Researcher: A lysine on one of the target's helices touches both helices of our 70-residue minibinder. The target is a DUF4391 domain-containing protein from Sutterellaceae.

Target sequence: MMLGLPASTEIHKQLPKTALAHKFNLKPEERRLLDANVSRLELVNQISPQTIPALAVGPEVKGIYVLKVALKVHDYDERVARLILRLIPQKVVLCLAFEEEVQLAVFHEKLLVSSWRSVATYGDATSIKLEGVDLDAVWLGIKRQIADIEFEDGTEVTESTLSQALKTAEESEKLEKQITRLEKAMYAEKQPRRKFVLHREIQKLKAELQRNQFEEL

Starting binder: DEELEARLFRLTIELLFEYFEAYERLEASGSEEDRRRFEEVSRRLEAVEIRYRIVKERTRRERRRRARRR

Here is the predicted structure of the unmutated complex.
């Protein structure tokens, strides 16, 4: 019962790399990318009315699939995840697996990835919750969960609100990294006037970061 | 048309799995029978993919038209 999904959604269909390369006429560099990073591909879950009868199709989403990607290396080339998601036009969640760890990935304007999780510590941390009135809503919720974005109760999750939340989260991450860099510079700075200038800049960025965190809410 | 779109989606997925299975069987056997089967499945999948894209685009345009009238 991987990812906490209902047993009724489980399927086990191998996607041979050679068949994929043939079907989609992969270029030599794309085939090399696939072979260097991926050992096996398997469809492991189908989320649709056929597997969950109470679930309705949406205007855009008729089914959602989980593709287990057995990786050859932990530090895989992200281009392979983008390649796989580009080739398979259905709504697909990648479950990128290396040894006893998994990372989830989806595409929403860019590649979105979860943190790595240990398979041995199964539980809520690796679970995907299926929430929404139809598959369009379920799909948006899956993307939100993988990106680790929280919305207030009653706030509608749409393509646009998800995109905006992702943009704000990215800006906050950049601010946090910049603050860390400036703090290192400040601690190393010997001249009191220059140290004070760095401190003021850090406080300005921290205020901006705090505004981003509250506006997201 | 929305019901037709959903049925074509399901058929596309079914044929895609049949395609992968037929390709793998042909690779293992190399037989004329498996080649003929693979070619048949490949043609069916292509035809259904084309029809699915047409119906999907038609329903998307219809939804946009309704949204504009609001």
């Amino acid at each position: 019962m991987m990812l906490g999904l209902p047993a009724s959604t489980e399927i086990h269909k191998q996607l041979p790399k050679t068949a994929l390369a043939h079907k989609f006429n992969l270029k030599p560099e794309e085939r090399r990318l696939l072979d260097a990073n991926v050992s096996r591909l398997e469809l492991v879950n189908q989320i649709s009315p056929q597997t969950i009868p109470a679930l309705a199709v949406g205007p855009e989403v008729k089914g959602i699939y989980v593709l287990k990607v057995a990786l050859k290396v932990h530090d895989y080339d992200e281009r392979v995840a983008r390649l796989i998601l580009r080739l398979i036009p259905q709504k697909v969640v990648l479950c990128l697996a290396f040894e006893e760890e998994v990372q989830l990935a989806v595409f929403h304007e860019k590649l979105l990835v979860s943190s790595w999780r240990s398979v041995a510590t199964y539980g809520d941390a690796t679970s995907i919750k299926l929430e929404g009135v139809d598959l369009d809503a379920v799909w948006l919720g899956i993307k939100r969960q993988i990106a680790d974005i929280e919305f207030e109760d009653g706030t509608e999750v749409t393509e646009s609100t998800l995109s905006q939340a992702l943009k704000t989260a990215e800006e906050s991450e950049k601010l946090e990294k910049q603050i860390t860099r400036l703090e290192k510079a400040m601690y190393a700075e010997k001249q009191p006037r220059r140290k004070f200038v760095l401190h003021r800049e850090i406080q300005k960025l921290k205020a901006e970061l705090q505004r981003n965190q509250f506006e997201e809410l | 048309d929305e019901e037709l779109e959903a049925r074509l989606f399901r058929l596309t997925i079914e044929l895609l799995f049949e395609y992968f299975e037929a390709y793998e069987r042909l690779e293992a056997s190399g037989s004329e029978e498996d080649r003929r089967r693979f070619e048949e499945v490949s043609r069916r999948l292509e035809a259904v993919e084309i029809r699915y894209r047409i119906v999907k685009e038609r329903t998307r345009r219809e939804r946009r038209r309704r949204a504009r009238r609001r």

Modeller: That lysine is K23. The binder's first helix also runs past the target's A19, L43, Y65, Q90 and K62. Every structure and binding outcome here is a computer prediction, with nothing measured.

Researcher: What happens with R10I, I13M, F17L and E40A in the binder?

Modeller: Predicted binding is stronger, so this becomes the working design. In the first helix, M13 keeps isoleucine's contacts with target Y65 and Q90 and adds L43, perhaps because methionine is longer and more flexible. L17 meets target K13 and L43 as phenylalanine did. I10 only grazes target Q50, which arginine rested against, and position 40 stays clear of the interface. No single replacement can take the credit.

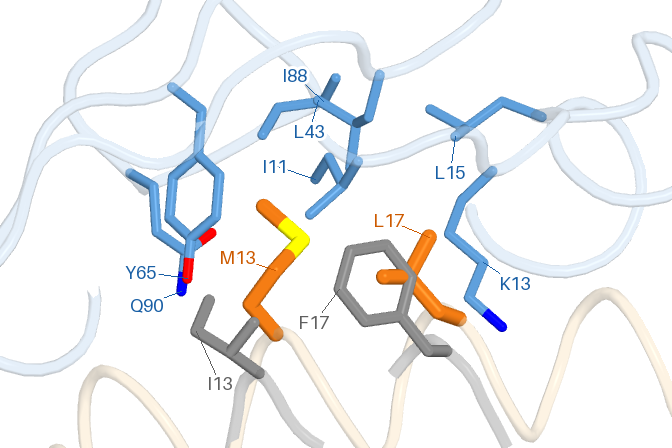
Binder I13M and F17L near target K13, L43, Y65 and Q90, with old side chains gray, new ones orange and target residues blue. In every panel, a dashed line is a polar contact in that particular model; the discussion ignores those that don't recur across predictions.

Researcher: And E2T, F9L, F20V and Y23A?

Modeller: Predicted binding is much weaker, and none is kept. Binder Y23 lay against target T18, A19 and H22, whereas alanine reaches none of them. V20 retains only target P16 and A19, and L9 loses G63 and Y65, although T2 now leans on K62. Three aromatic rings go at once, so lost packing is a plausible cause, but they need not matter equally.

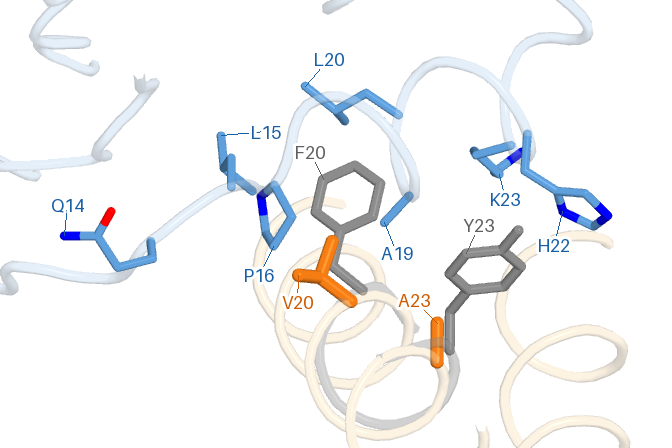
Binder F20V and Y23A beside target P16, A19, H22 and K23.

Researcher: What about F9D with R63F?

Modeller: Predicted binding is about the same, so the working design stays. D9 loses the ring's packing on target G63 and Y65, but touches K62, whose charge may suit it, and makes a backbone hydrogen bond to Q90. In the second helix, F63 still rests on target P59, giving up arginine's hydrogen bond there and its salt bridge to E60, but also its unfavorable closeness to K62. Gains and losses may cancel.

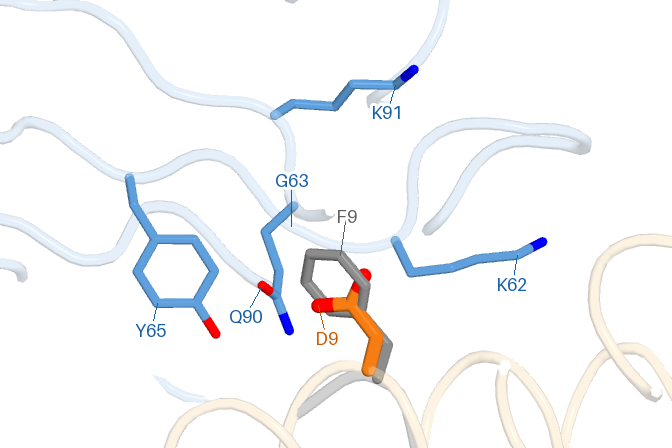
Binder F9D among target K62, G63, Y65 and Q90.

Researcher: How do A6I, L16P, L17I and E24D fare?

Modeller: The set is predicted to be very harmful and is dropped. Binder position 16 loses target K23, I17 loses L43, and I6 leaves K62 and merely brushes V57. D24 still touches target P16. Proline lacks the backbone hydrogen that a helix needs, so it may distort the binder's main contact helix. That would fit binder F9 and M13 also losing contacts.

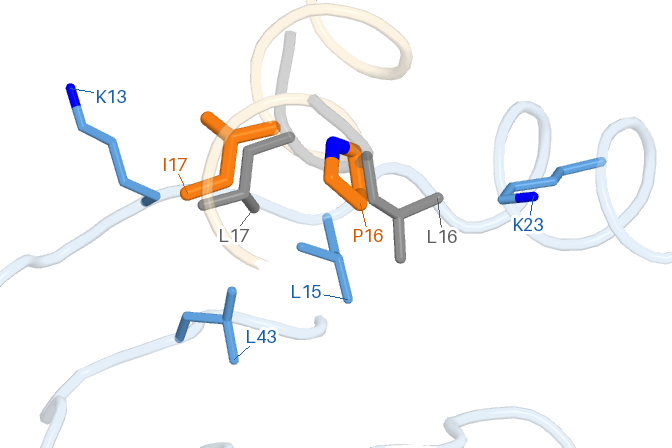
Binder L17I and L16P near target K13, L15, K23 and L43.

Researcher: What comes of D1G and F20A?

Modeller: This variant has stronger predicted binding and becomes the working design. Binder F20 pressed against target L15, P16, A19, L20 and K23, while alanine just skims the first three. Position 1 has no lasting contact either way. The contacts don't explain the gain, but the ring at 20 is apparently dispensable.

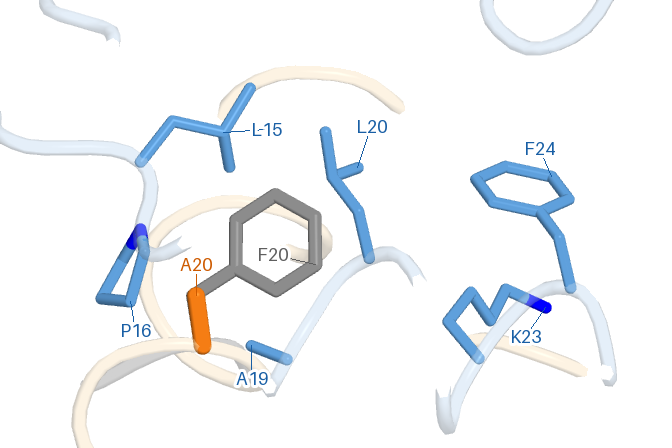
Binder F20A facing target L15, P16, A19, L20 and K23.

Researcher: Suppose we make L17F and E49R.

Modeller: Predicted binding is weaker, so both are left behind. F17 adds target Q14 and L15 to leucine's contacts. In the second helix, however, R49 turns a salt bridge with target K23 into a meeting of positive charges. Repulsion is the likelier cause, even though binder E46 now pairs with that lysine.

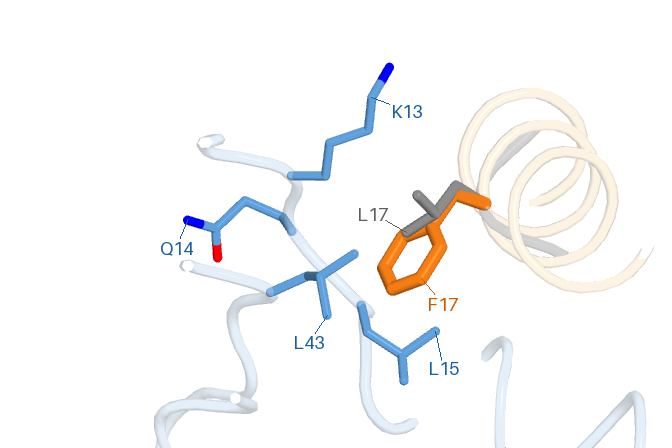
Binder L17F beside target K13, Q14, L15 and L43.

Researcher: And F9L, L17K, E24L and E49R together?

Modeller: They are predicted to be severely harmful, and we keep none. The model cannot place the binder with confidence, so there are no new contacts to read. Binder L17 lay against target K13 and L43, and E49 paired with K23. Positive charges at both positions could repel those lysines, though the other two replacements may contribute.

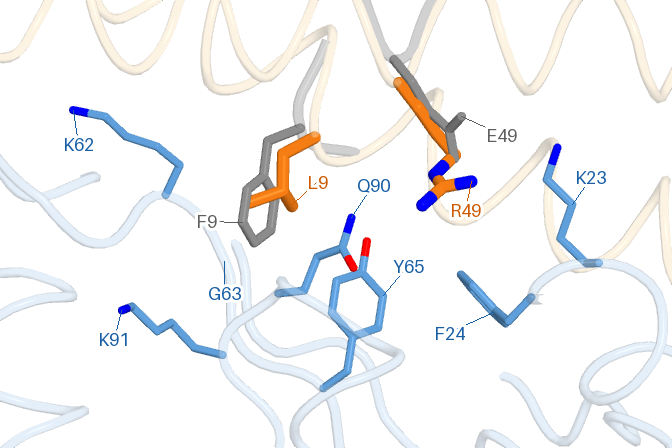
Binder F9L and E49R with target K23, K62, Y65 and Q90.

Researcher: What about just L17K and E49L?

Modeller: Predicted binding falls steeply, again without a reliable pose, and the pair is discarded. Leucine at 49 cannot form the salt bridge, but neither would it repel target K23. Suspicion therefore falls on the shared L17K, which would put a charge beside hydrophobic target L43 and positive K13. It is not tested alone.

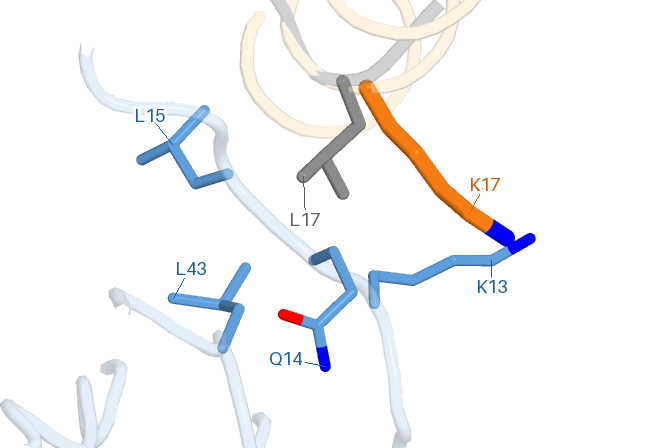
Binder L17K near target K13, Q14, L15 and L43, with the variant laid onto the earlier design's pose.

Researcher: Where do E5F, F9N, A20Y and Y23N lead?

Modeller: To far weaker predicted binding, so the working design stands. F5 touches target E60 and K62 but forfeits the salt bridge to K62. N9 loses target G63 and Y65, while Y20 fills space against L15, A19 and L20. N23 keeps only target A19, losing T18 and H22. Since aspartate at 9 was tolerated alongside R63F, and a large drop also accompanied Y23A, losing binder Y23 looks the more telling change.

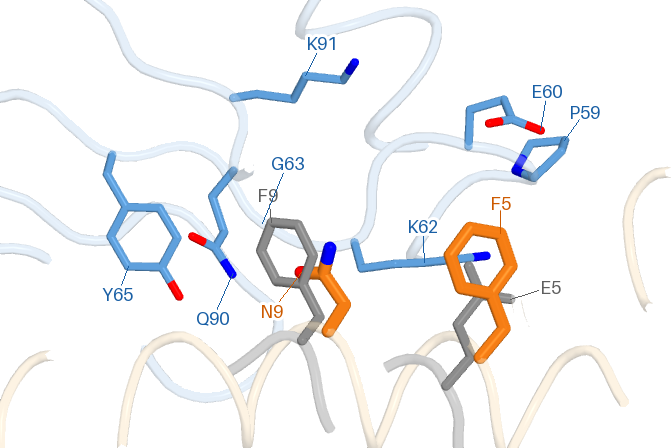
Binder F9N and E5F near target E60, K62, G63, Y65 and Q90.

Researcher: How about I10V, M13F, E24F and L45H?

Modeller: This combination is predicted to be strongly harmful and is not carried forward. V10 remains marginal, F13 adds target I88, F24 still meets P16, and H45 gains a hydrogen bond to K23. Binder F9, though, loses its backbone hydrogen bond to target Q90. A rigid ring at 13 might nudge the helix, but the contacts don't account well for so large a drop.

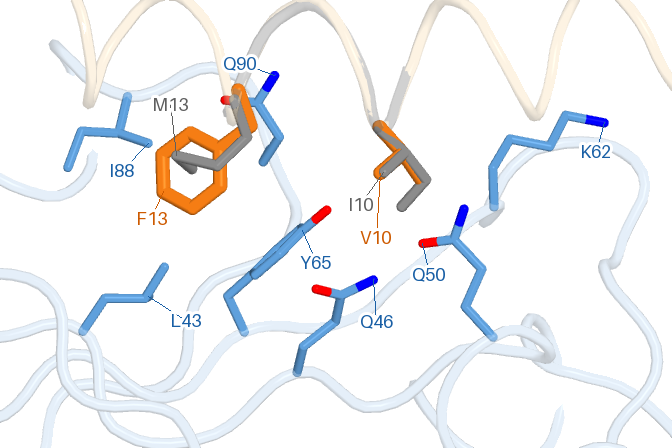
Binder M13F and I10V near target L43, Q50, Y65, I88 and Q90.

Researcher: What do Y19M and Y23I do?

Modeller: They make predicted binding much weaker and are set aside. M19 touches target K23 as tyrosine did. I23 holds target A19 and H22 but loses T18, and binder F9 again loses its hydrogen bond to Q90. Alanine, asparagine and isoleucine at 23 all accompany large drops, suggesting that this stretch of target helix favors a long, flat ring, though each came with other replacements.

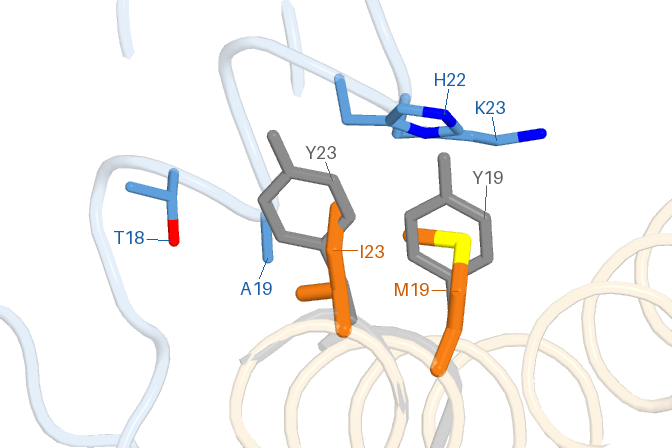
Binder Y23I and Y19M against target T18, A19, H22 and K23.

Researcher: What is the outcome of F9Y and E24M?

Modeller: The pair is predicted to be helpful, giving a new working design. Y9 no longer packs against target Y65, but keeps K62, G63 and the backbone hydrogen bond to Q90. It adds hydrogen bonds to the backbone of target G63 and K91, as its hydroxyl would allow. M24 offers target P16 a nonpolar partner in place of glutamate. Either replacement could contribute.

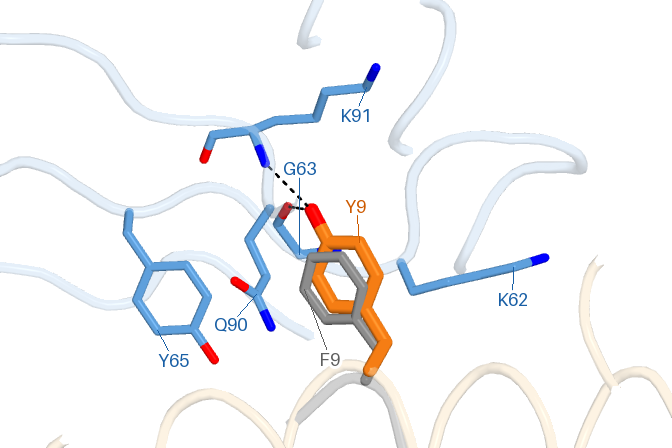
Binder F9Y among target K62, G63, Y65, Q90 and K91.

Researcher: And I10L with L17F?

Modeller: Predicted binding hardly moves, and neither is adopted. L10 settles against target Q50, and F17 again adds Q14 and L15, while binder M13 trades L43 for I88. Position 17 seems to accept either hydrophobic side chain, which points toward E49R as the trouble in the earlier pairing.

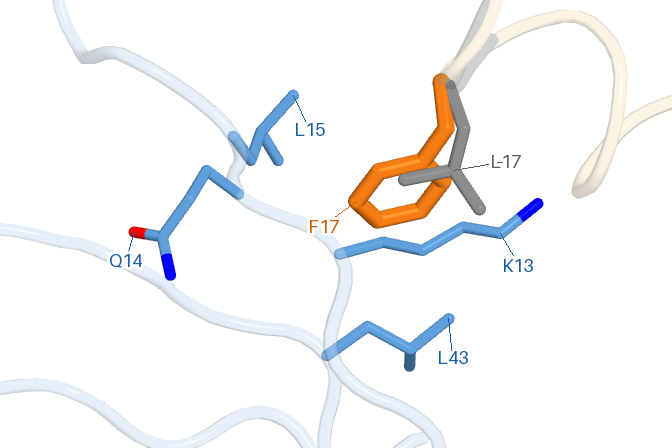
Binder L17F next to target K13, Q14, L15 and L43.

Researcher: What about A6S and F38Y?

Modeller: They are predicted to be harmless but bring no gain, so the working design is unchanged. S6 touches target K62 as alanine did. In the second helix, Y38 swaps packing against target H22 for a hydrogen bond to it, perhaps an even exchange near solvent.

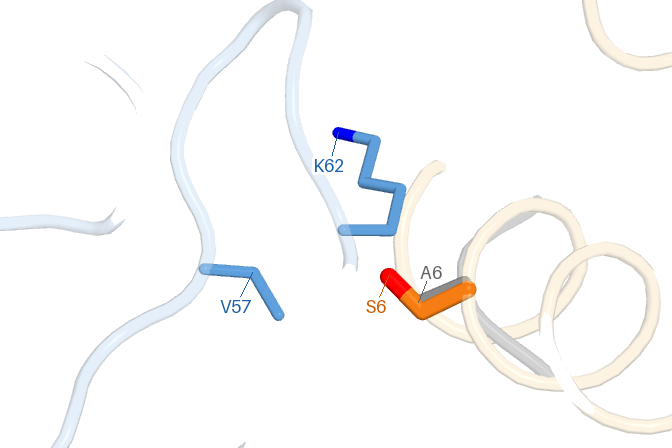
Binder A6S near target V57 and K62.

Researcher: Do E21D and L45F make a difference?

Modeller: Predicted binding stays level, and we keep the earlier residues. Neither acid at 21 has a steady target contact here. F45 lies against target K23 as leucine did, so the lysine's hydrocarbon stem appears to accept either nonpolar partner.

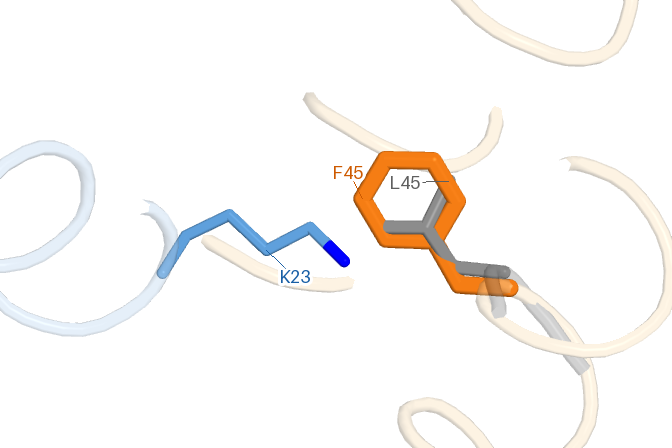
Binder L45F beside target K23.

Researcher: And I10L with E49D?

Modeller: Predicted binding is essentially unchanged, so these are not kept. L10 rests on target S48 and Q50, which isoleucine only brushed. The shorter D49 loses the salt bridge to target K23. Unless leucine compensates, that bridge matters less than avoiding a positive charge there.

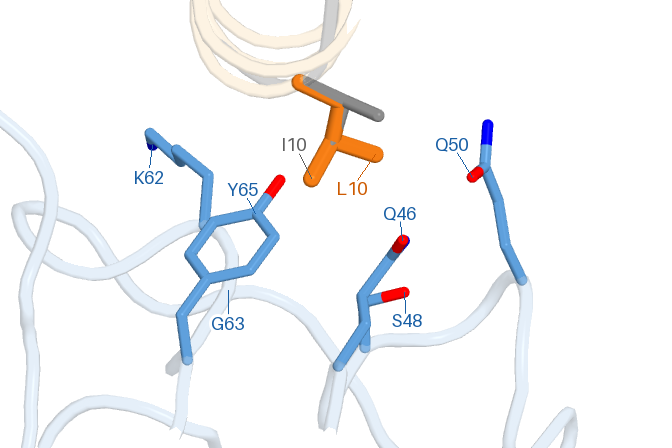
Binder I10L near target Q46, S48, Q50 and Y65.

Researcher: Which design is best overall?

Modeller: The one carrying D1G, F9Y, R10I, I13M, F17L, F20A, E24M and E40A. Its modelled interface is confident, and its predicted binding is far stronger than the starting binder's.

Final binder: GEELEARLYILTMELLLEYAEAYMRLEASGSEEDRRRFEAVSRRLEAVEIRYRIVKERTRRERRRRARRR

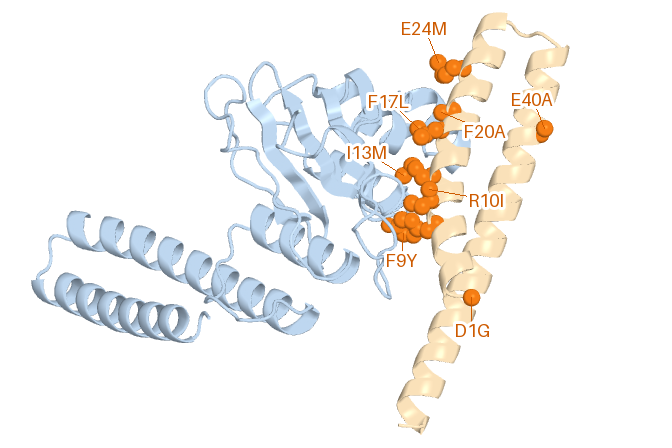
The whole final complex, with the target pale blue, the binder pale orange and side chains that differ from the start as orange spheres.

Researcher: What does this target want from a binder?

Modeller: The predictions favor an unbroken first helix carrying most of the interface. They favor tyrosine at 9 to hydrogen-bond with the target's loop backbone, methionine at 13 against target L43, Y65 and Q90, leucine or phenylalanine at 17 beside target K13 and L43, and tyrosine at 23 across target T18, A19 and H22. Alanine suffices at 20, and methionine suits 24, next to target P16. On the second helix, an aromatic ring at 38 meets target H22, while a nonpolar residue at 45 and an acid at 49 suit target K23.

They disfavor proline within the contact helix, smaller side chains at binder position 23, and positive charges at 17 or 49, facing the target's lysines. These preferences are inferred from grouped replacements, and extra contacts alone do not assure stronger predicted binding.